The target was the NADH-ubiquinone oxidoreductase 51kDa subunit iron-sulphur binding domain-containing protein from an unclassified Desulfotomaculum.

Target sequence: MSKNTVLKKYAALVMDEDADVVDVLQNVLHYYNRESCGHCAPCRVGTSLLVKIIDQLASNVGEKGDLDQLLKISKVMRDTSFCPVGQAPYTPISSALKNFQDQLLQHVK

Starting minibinder sequence: SDDDEDIEIIVKFMEKFSEIVKEVRENGISPEEVREAVEKLKEIVESAEIPEEIKELLEELIDHFVKVIERIQKERKG

Structure prediction before any mutation:
């Protein structure tokens, strides 16, 4: 579970053709949720929402709007958080949506 | 599901506050106007027919965005 570093998880999205993008995002977003100190509301609230949404996608009960919500939430976190943890999720989320959209859509009902 | 509706409400508020922060960066805003807007927003959240847990989250977000605005205003003054 914690064996993947942030850099390794991000590299897996870019470099490993066989990676399950939803599994990678799930691991990355849970990591940021655990690392949030809780004092910065956008970070605490945002990482909790991201985890809820990615867990739904991993369980194949996501909706098409969920992908858009992942992007919207992470963008606001990037722009309004005071700490690197809250600012970080936008990059892997936006990369996944850009490069693995077809795979992500397979998890939408 | 009820969870999806709660998420959407929170996301709409987050987006709205991000738009306000952008407006403040570009055009500025007086401390008085910030205070009045914040008070009005908190009243709207408190009177809204939404779960209490969501009200608490939105109020925390409002408080944080006030800090963001204050930091921007300090930066503009130098």
């Amino acid at each position: 579970m914690s064996k993947n570093t942030v850099l390794k998880k991000y590299a897996a999205l870019v470099m490993d053709e066989d990676a399950d993008v939803v599994d990678v995002l799930q691991n990355v977003l849970h990591y940021y949720n655990r690392e949030s100190c809780g004092h910065c509301a956008p970070c605490r609230v945002g990482t909790s929402l991201l985890v809820k949404i990615i867990d739904q996608l991993a369980s194949n009960v996501g909706e098409k709007g969920d992908l858009d919500q992942l992007l919207k939430i992470s963008k606001v976190m990037r722009d309004t958080s005071f700490c690197p943890v809250g600012q970080a999720p936008y990059t892997p989320i936006s990369s996944a949506l850009k490069n693995f959209q077809d795979q992500l859509l397979q998890h939408v009902k | 599901s009820d969870d999806d509706e709660d998420i959407e409400i929170i996301v709409k508020f987050m987006e709205k506050f991000s738009e306000i922060v952008k407006e403040v960066r570009e055009n500025g805003i007086s401390p008085e106007e910030v205070r009045e807007a914040v008070e009005k927003l908190k009243e709207i959240v408190e009177s809204a027919e939404i779960p209490e847990e969501i009200k608490e989250l939105l109020e925390e977000l409002i408080d944080h965005f006030v800090k963001v605005i204050e930091r921007i205003q300090k930066e503009r003054k130098g």

All structures and effects on binding described here came from computation, not from experiment.

## Variant 1: position 64

Changing His64 to Asn, in the binder's third helix, was predicted to destabilize the complex greatly. The histidine had rested against target Cys40, Pro42 and Phe82 while hydrogen bonding to the backbone of Thr80. With asparagine, the binder could not be placed reliably. The smaller amide can form hydrogen bonds, but probably could not match the ring's reach and packing. His64 stayed.

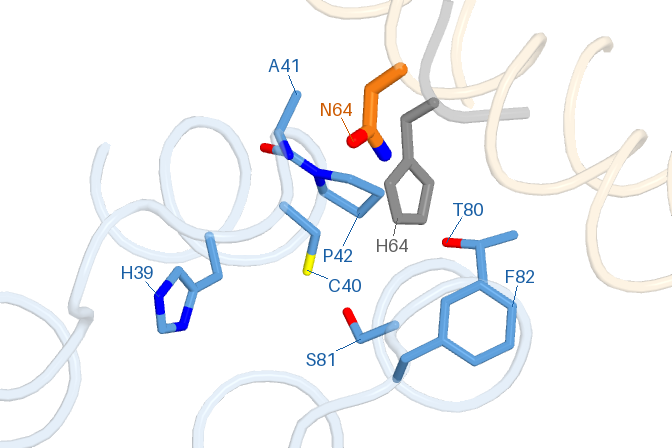
His64 to Asn, with the old side chain in gray, the new one in orange, and target residues including Cys40, Pro42, Thr80 and Phe82 in blue. Only one of the repeated predictions is pictured each time, with dashes for its possible hydrogen bonds; the discussion ignores those that don't recur across predictions.

## Variant 2: position 65

With Phe65 to Tyr, the next position along the helix, predicted affinity decreased. Phenylalanine had packed against target Thr80, whereas the variant had no dependable binding geometry. Tyrosine adds only a hydroxyl, which suggests that the site lacked either room or a partner for a polar group. The parent was kept.

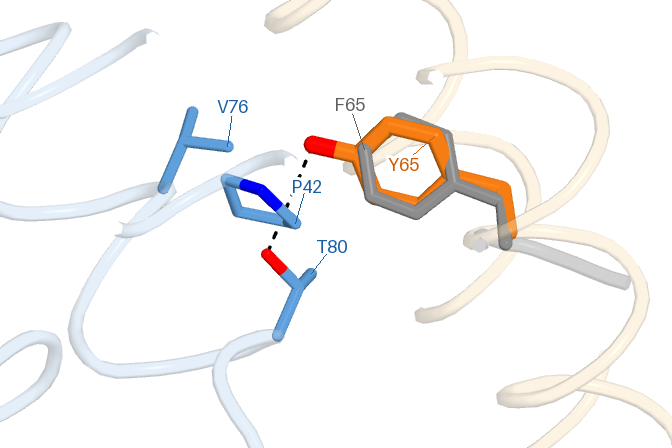
Phe65 to Tyr, beside target Pro42, Val76 and Thr80.

## Variant 3: positions 15 and 65

Glu15 to Phe, in the first helix, was combined with Phe65 to Gln, and the modelled interface deteriorated sharply. The edits removed a salt bridge to target Lys72 and the ring that had met target Thr80, leaving the binder's placement uncertain. Polarity at position 65 may again have been costly, although the two effects could not be separated. Both edits were dropped.

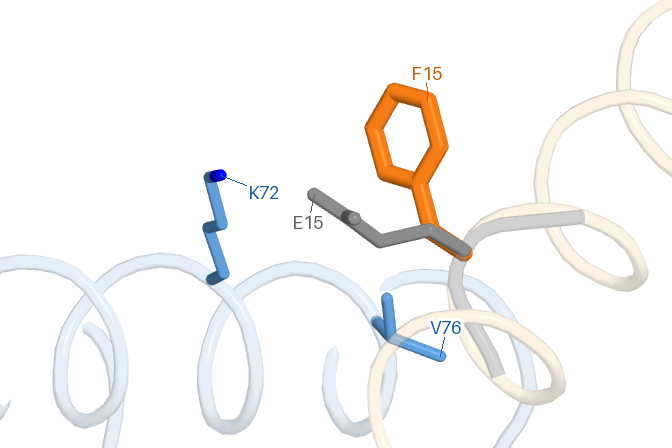
Glu15 to Phe, with target Lys72 and Val76.

## Variant 4: position 68

Val68 to Met, in the third helix, left predicted affinity essentially unchanged. Valine had touched target Phe82, and the longer methionine reached Thr80 as well. Elsewhere, binder Glu15 lost its salt bridge to target Lys72, perhaps offsetting the added packing. The starting design remained the parent.

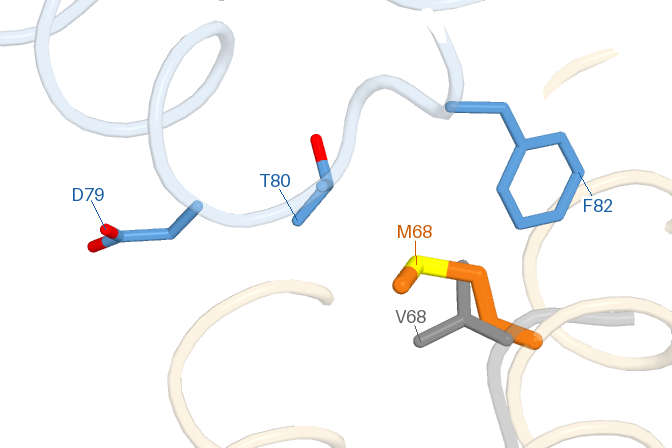
Val68 to Met, near target Asp79, Thr80 and Phe82.

## Variant 5: positions 15 and 60

Together, Glu15 to Trp and Glu60 to Met were predicted neither to stabilize nor to destabilize the complex. The glutamates had formed salt bridges with target Lys72 and Arg44, respectively. Tryptophan instead lay against target Lys72 and Lys75, and methionine against Arg44. Lysine and arginine have long hydrocarbon stems, so packing on these may have compensated for the lost charge pairs. Neither edit was kept.

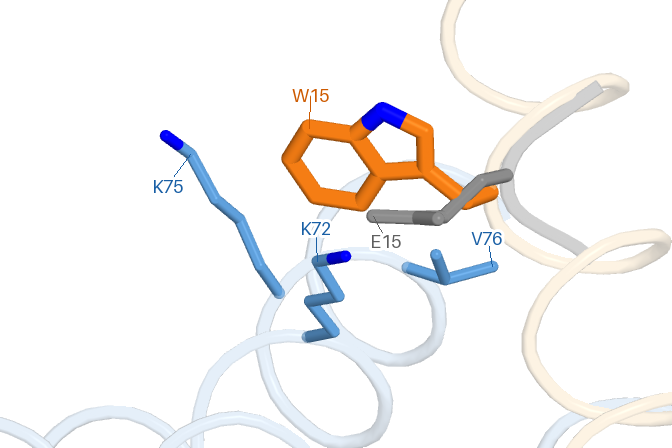
Glu15 to Trp, with target Lys72, Lys75 and Val76.

## Variant 6: position 14

After the edit of Met14 to Tyr, in the first helix, the modelled interface deteriorated. Methionine had contacted target Val76, and no trustworthy arrangement emerged for its replacement. A flexible, nonpolar chain plausibly fitted this surface better than a rigid ring with a polar tip. The binder retained Met14.

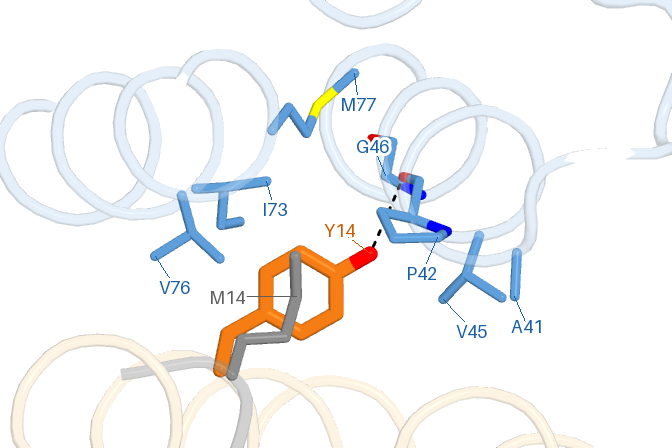
Met14 to Tyr, among target residues including Pro42, Val45, Ile73 and Val76.

## Variant 7: position 68

Val68 to Leu was predicted to stabilize the complex. Leucine preserved the contact with target Phe82 and added Thr80, while binder Arg25 gained a hydrogen bond to the backbone of target Asp79. Methionine had reached the same residues without benefit, so reach alone was not the explanation. Leucine's branched, less flexible shape may have suited the site better. This variant became the parent.

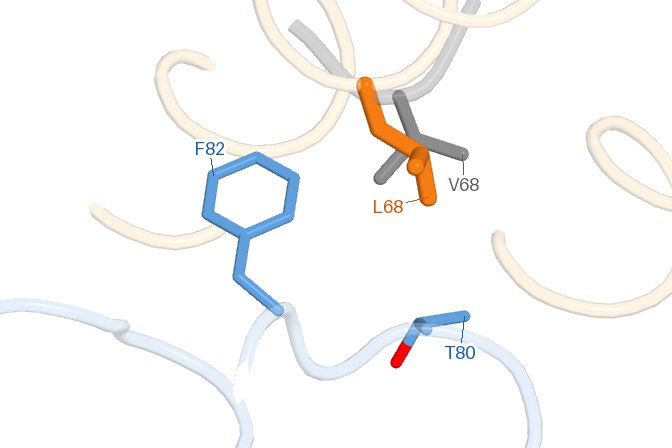
Val68 to Leu, against target Thr80 and Phe82.

## Variant 8: positions 3, 28 and 60

Asp3 to Glu, Gly28 to Lys and Glu60 to Asp were made together, and predicted affinity increased. In the first helix, Asp3 had packed and formed a salt bridge with target Lys52, whereas Glu3 only grazed Lys52 and Gln56. Binder position 28, in a loop, made no lasting target contact in either form. The shorter Asp60 maintained the salt bridge to target Arg44.

The new packing appeared elsewhere: binder Leu61 reached target Val45, and binder Phe65 met target Pro42 and recovered its original contact with Thr80. The third helix may have settled more closely, but no single edit could be credited. All three were carried forward.

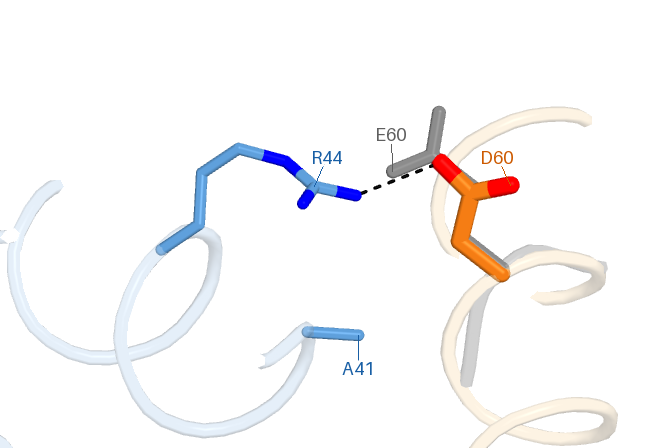
Glu60 to Asp, with target Ala41 and Arg44.

## Variant 9: positions 11 and 18

Pairing Val11 to Thr with Ser18 to Leu, both in the first helix, made little difference to predicted affinity. Valine had contacted target Lys72 and Ile73, but the more polar threonine held only Ile73. Leucine extended serine's contact with target Val76 to include Asp79, while binder Lys22 came near the similarly charged target Lys75. Gains and losses may have cancelled, and the parent stood.

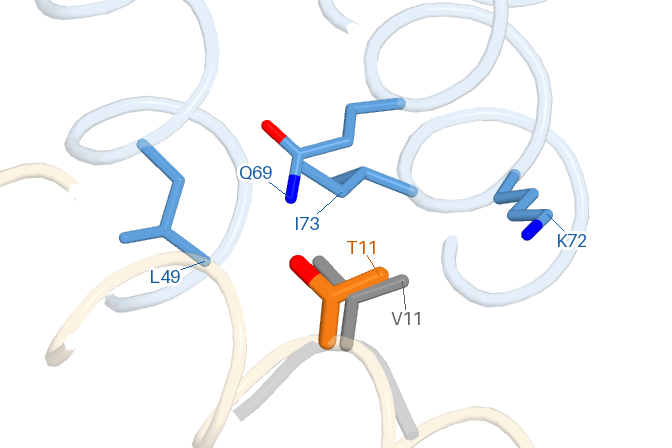
Val11 to Thr, near target Leu49, Gln69, Lys72 and Ile73.

## Variant 10: position 18

With Ser18 to Gly, the modelled interface neither improved nor deteriorated. Glycine gave up the packing on target Val76 and merely brushed Thr80, and binder Ile7 lost touch with target Ile53. The tolerance for removing the side chain suggested that serine had contributed little. The edit was not adopted.

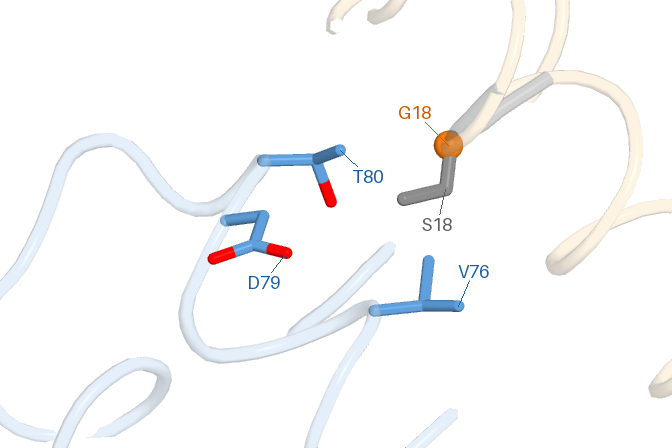
Ser18 to Gly, facing target Val76, Asp79 and Thr80.

## Variant 11: positions 4 and 18

When Asp4 to Asn accompanied Ser18 to Leu, the modelled interface improved. Asp4, early in the first helix, had placed a negative charge near target Glu63. Neutral asparagine replaced that likely repulsion with a hydrogen bond to the same residue. Leu18 again lay against target Val76 and Asp79. Relief of the charge conflict is a reasonable explanation, but neither edit was tried alone, and leucine may also have helped. Both entered the parent.

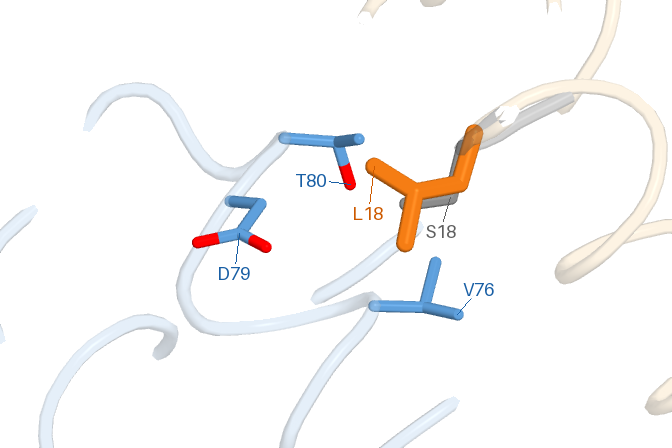
Ser18 to Leu, alongside target Val76, Asp79 and Thr80.

## Variant 12: position 65

Phe65 to Ile increased predicted affinity. Isoleucine packed against target Thr80 as phenylalanine had, and the salt bridge between binder Glu15 and target Lys72 reappeared. The local contacts did not explain the gain. Taken with the tyrosine and glutamine variants, the result suggested a preference for a compact, nonpolar side chain. Ile65 was carried forward.

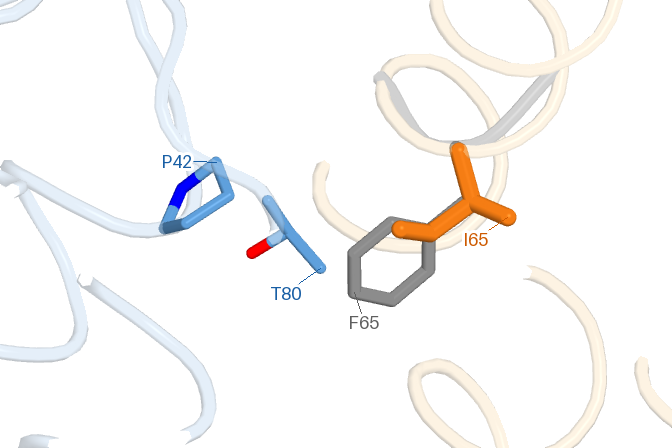
Phe65 to Ile, with target Pro42 and Thr80.

## Variant 13: position 57

Changing Leu57 to Glu, in the third helix, had no appreciable effect on the predicted stability of the complex. Both side chains contacted target Val45. Glutamate's methylene groups may have supplied that packing while its charge remained in solvent. The parent kept its leucine.

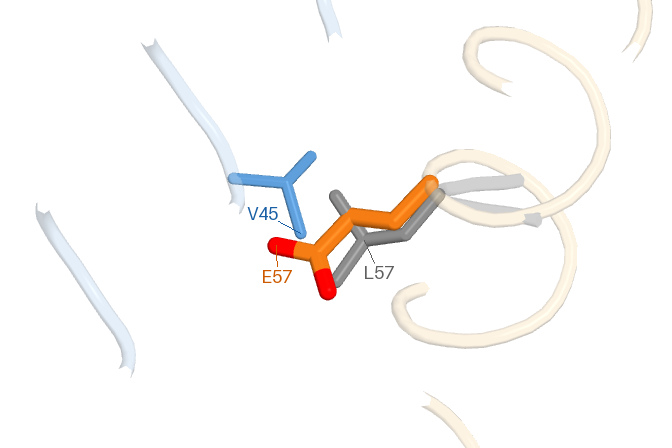
Leu57 to Glu, next to target Val45.

## Variant 14: position 74

After Lys74 to Ala, predicted affinity stayed about level. Neither residue, late in the binder's third helix, touched the target consistently. Alanine is also well suited to helices, so there was probably little to gain or lose. The edit was set aside.

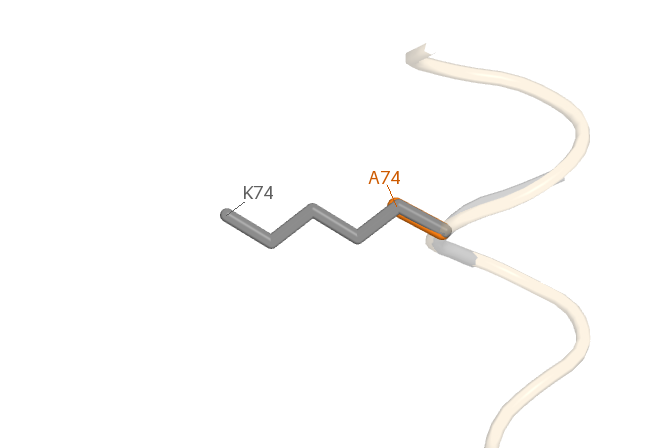
Lys74 to Ala, with no target residue near enough to be drawn.

## Variant 15: positions 10, 60 and 64

The combination of Ile10 to Met, Asp60 to Glu and His64 to Lys was predicted to destabilize the complex severely. In the parent, Ile10 had contacted target Leu49, Asp60 had paired with target Arg44, and His64 had packed against target Pro42 and Phe82 while bonding to the Thr80 backbone. No credible bound arrangement was found for the variant. Loss of the histidine was the likeliest cause, given the asparagine result, but the other edits may have contributed. None was kept.

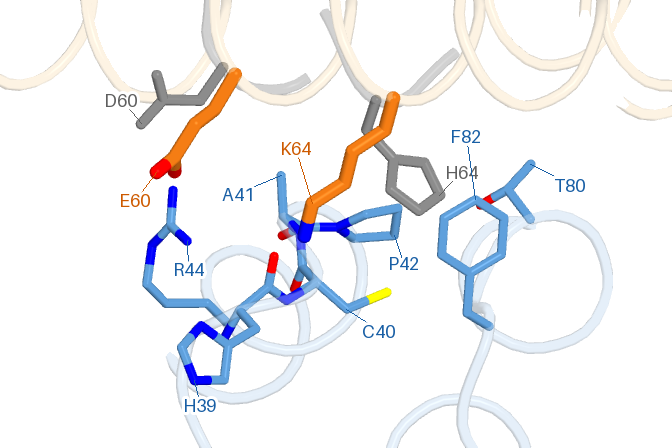
His64 to Lys and Asp60 to Glu, superimposed on the parent's pose, with target residues including Pro42, Arg44, Thr80 and Phe82.

## Variant 16: position 68

With Leu68 to Arg, predicted affinity decreased steeply. Leucine had covered target Thr80 and Phe82, and with arginine the binder's position became uncertain. Valine, methionine and leucine had all been accommodated here, so a long, charged side chain probably fitted poorly or was costly to bury on this largely nonpolar patch. Leu68 remained.

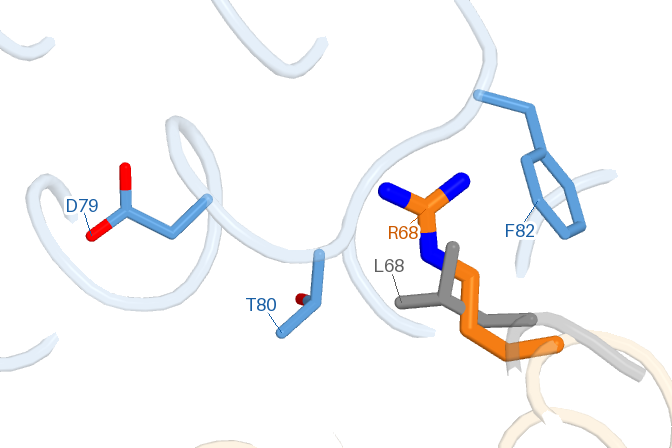
Leu68 to Arg, near target Asp79, Thr80 and Phe82.

## What the predictions favor

The best design was variant 12, with a confidently modelled interface that was greatly improved over the start. It carried Asp3 to Glu, Asp4 to Asn, Ser18 to Leu, Gly28 to Lys, Glu60 to Asp, Phe65 to Ile and Val68 to Leu.

Final sequence: SDENEDIEIIVKFMEKFLEIVKEVRENKISPEEVREAVEKLKEIVESAEIPEEIKELLEDLIDHIVKLIERIQKERKG

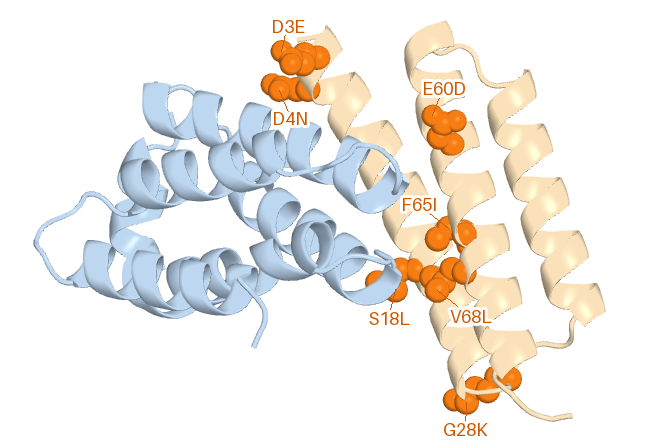
The whole final complex, with the target in pale blue, the binder in pale orange and the side chains that differ from the start as orange spheres.

The predictions favor a third helix fitted closely to target Pro42, Thr80 and Phe82. On the binder, this means histidine at 64 for ring packing and a backbone hydrogen bond, a compact hydrophobic residue such as isoleucine at 65, and leucine at 68. Binder Leu61 and Arg71 extend the packing, although neither was varied, and Asp60 complements target Arg44.

Along the first helix, the favored design lays nonpolar residues at 7, 10, 11, 14 and 18 across target Leu49, Ile53, Ile73 and Val76. Polar partners flank this strip: binder Glu3 and Glu15 pair with target Lys52 and Lys72, a neutral Asn4 meets target Gln56 and Glu63, and binder Arg25 reaches the backbone of target Asp79. Binder positions 18, 57 and 74 appear tolerant of change.

The predictions argue against replacing the binder's His64, placing tyrosine at 14, adding polarity at 65 or putting arginine at 68. More tentatively, they also disfavor an acidic side chain at position 4, where it faces target Glu63.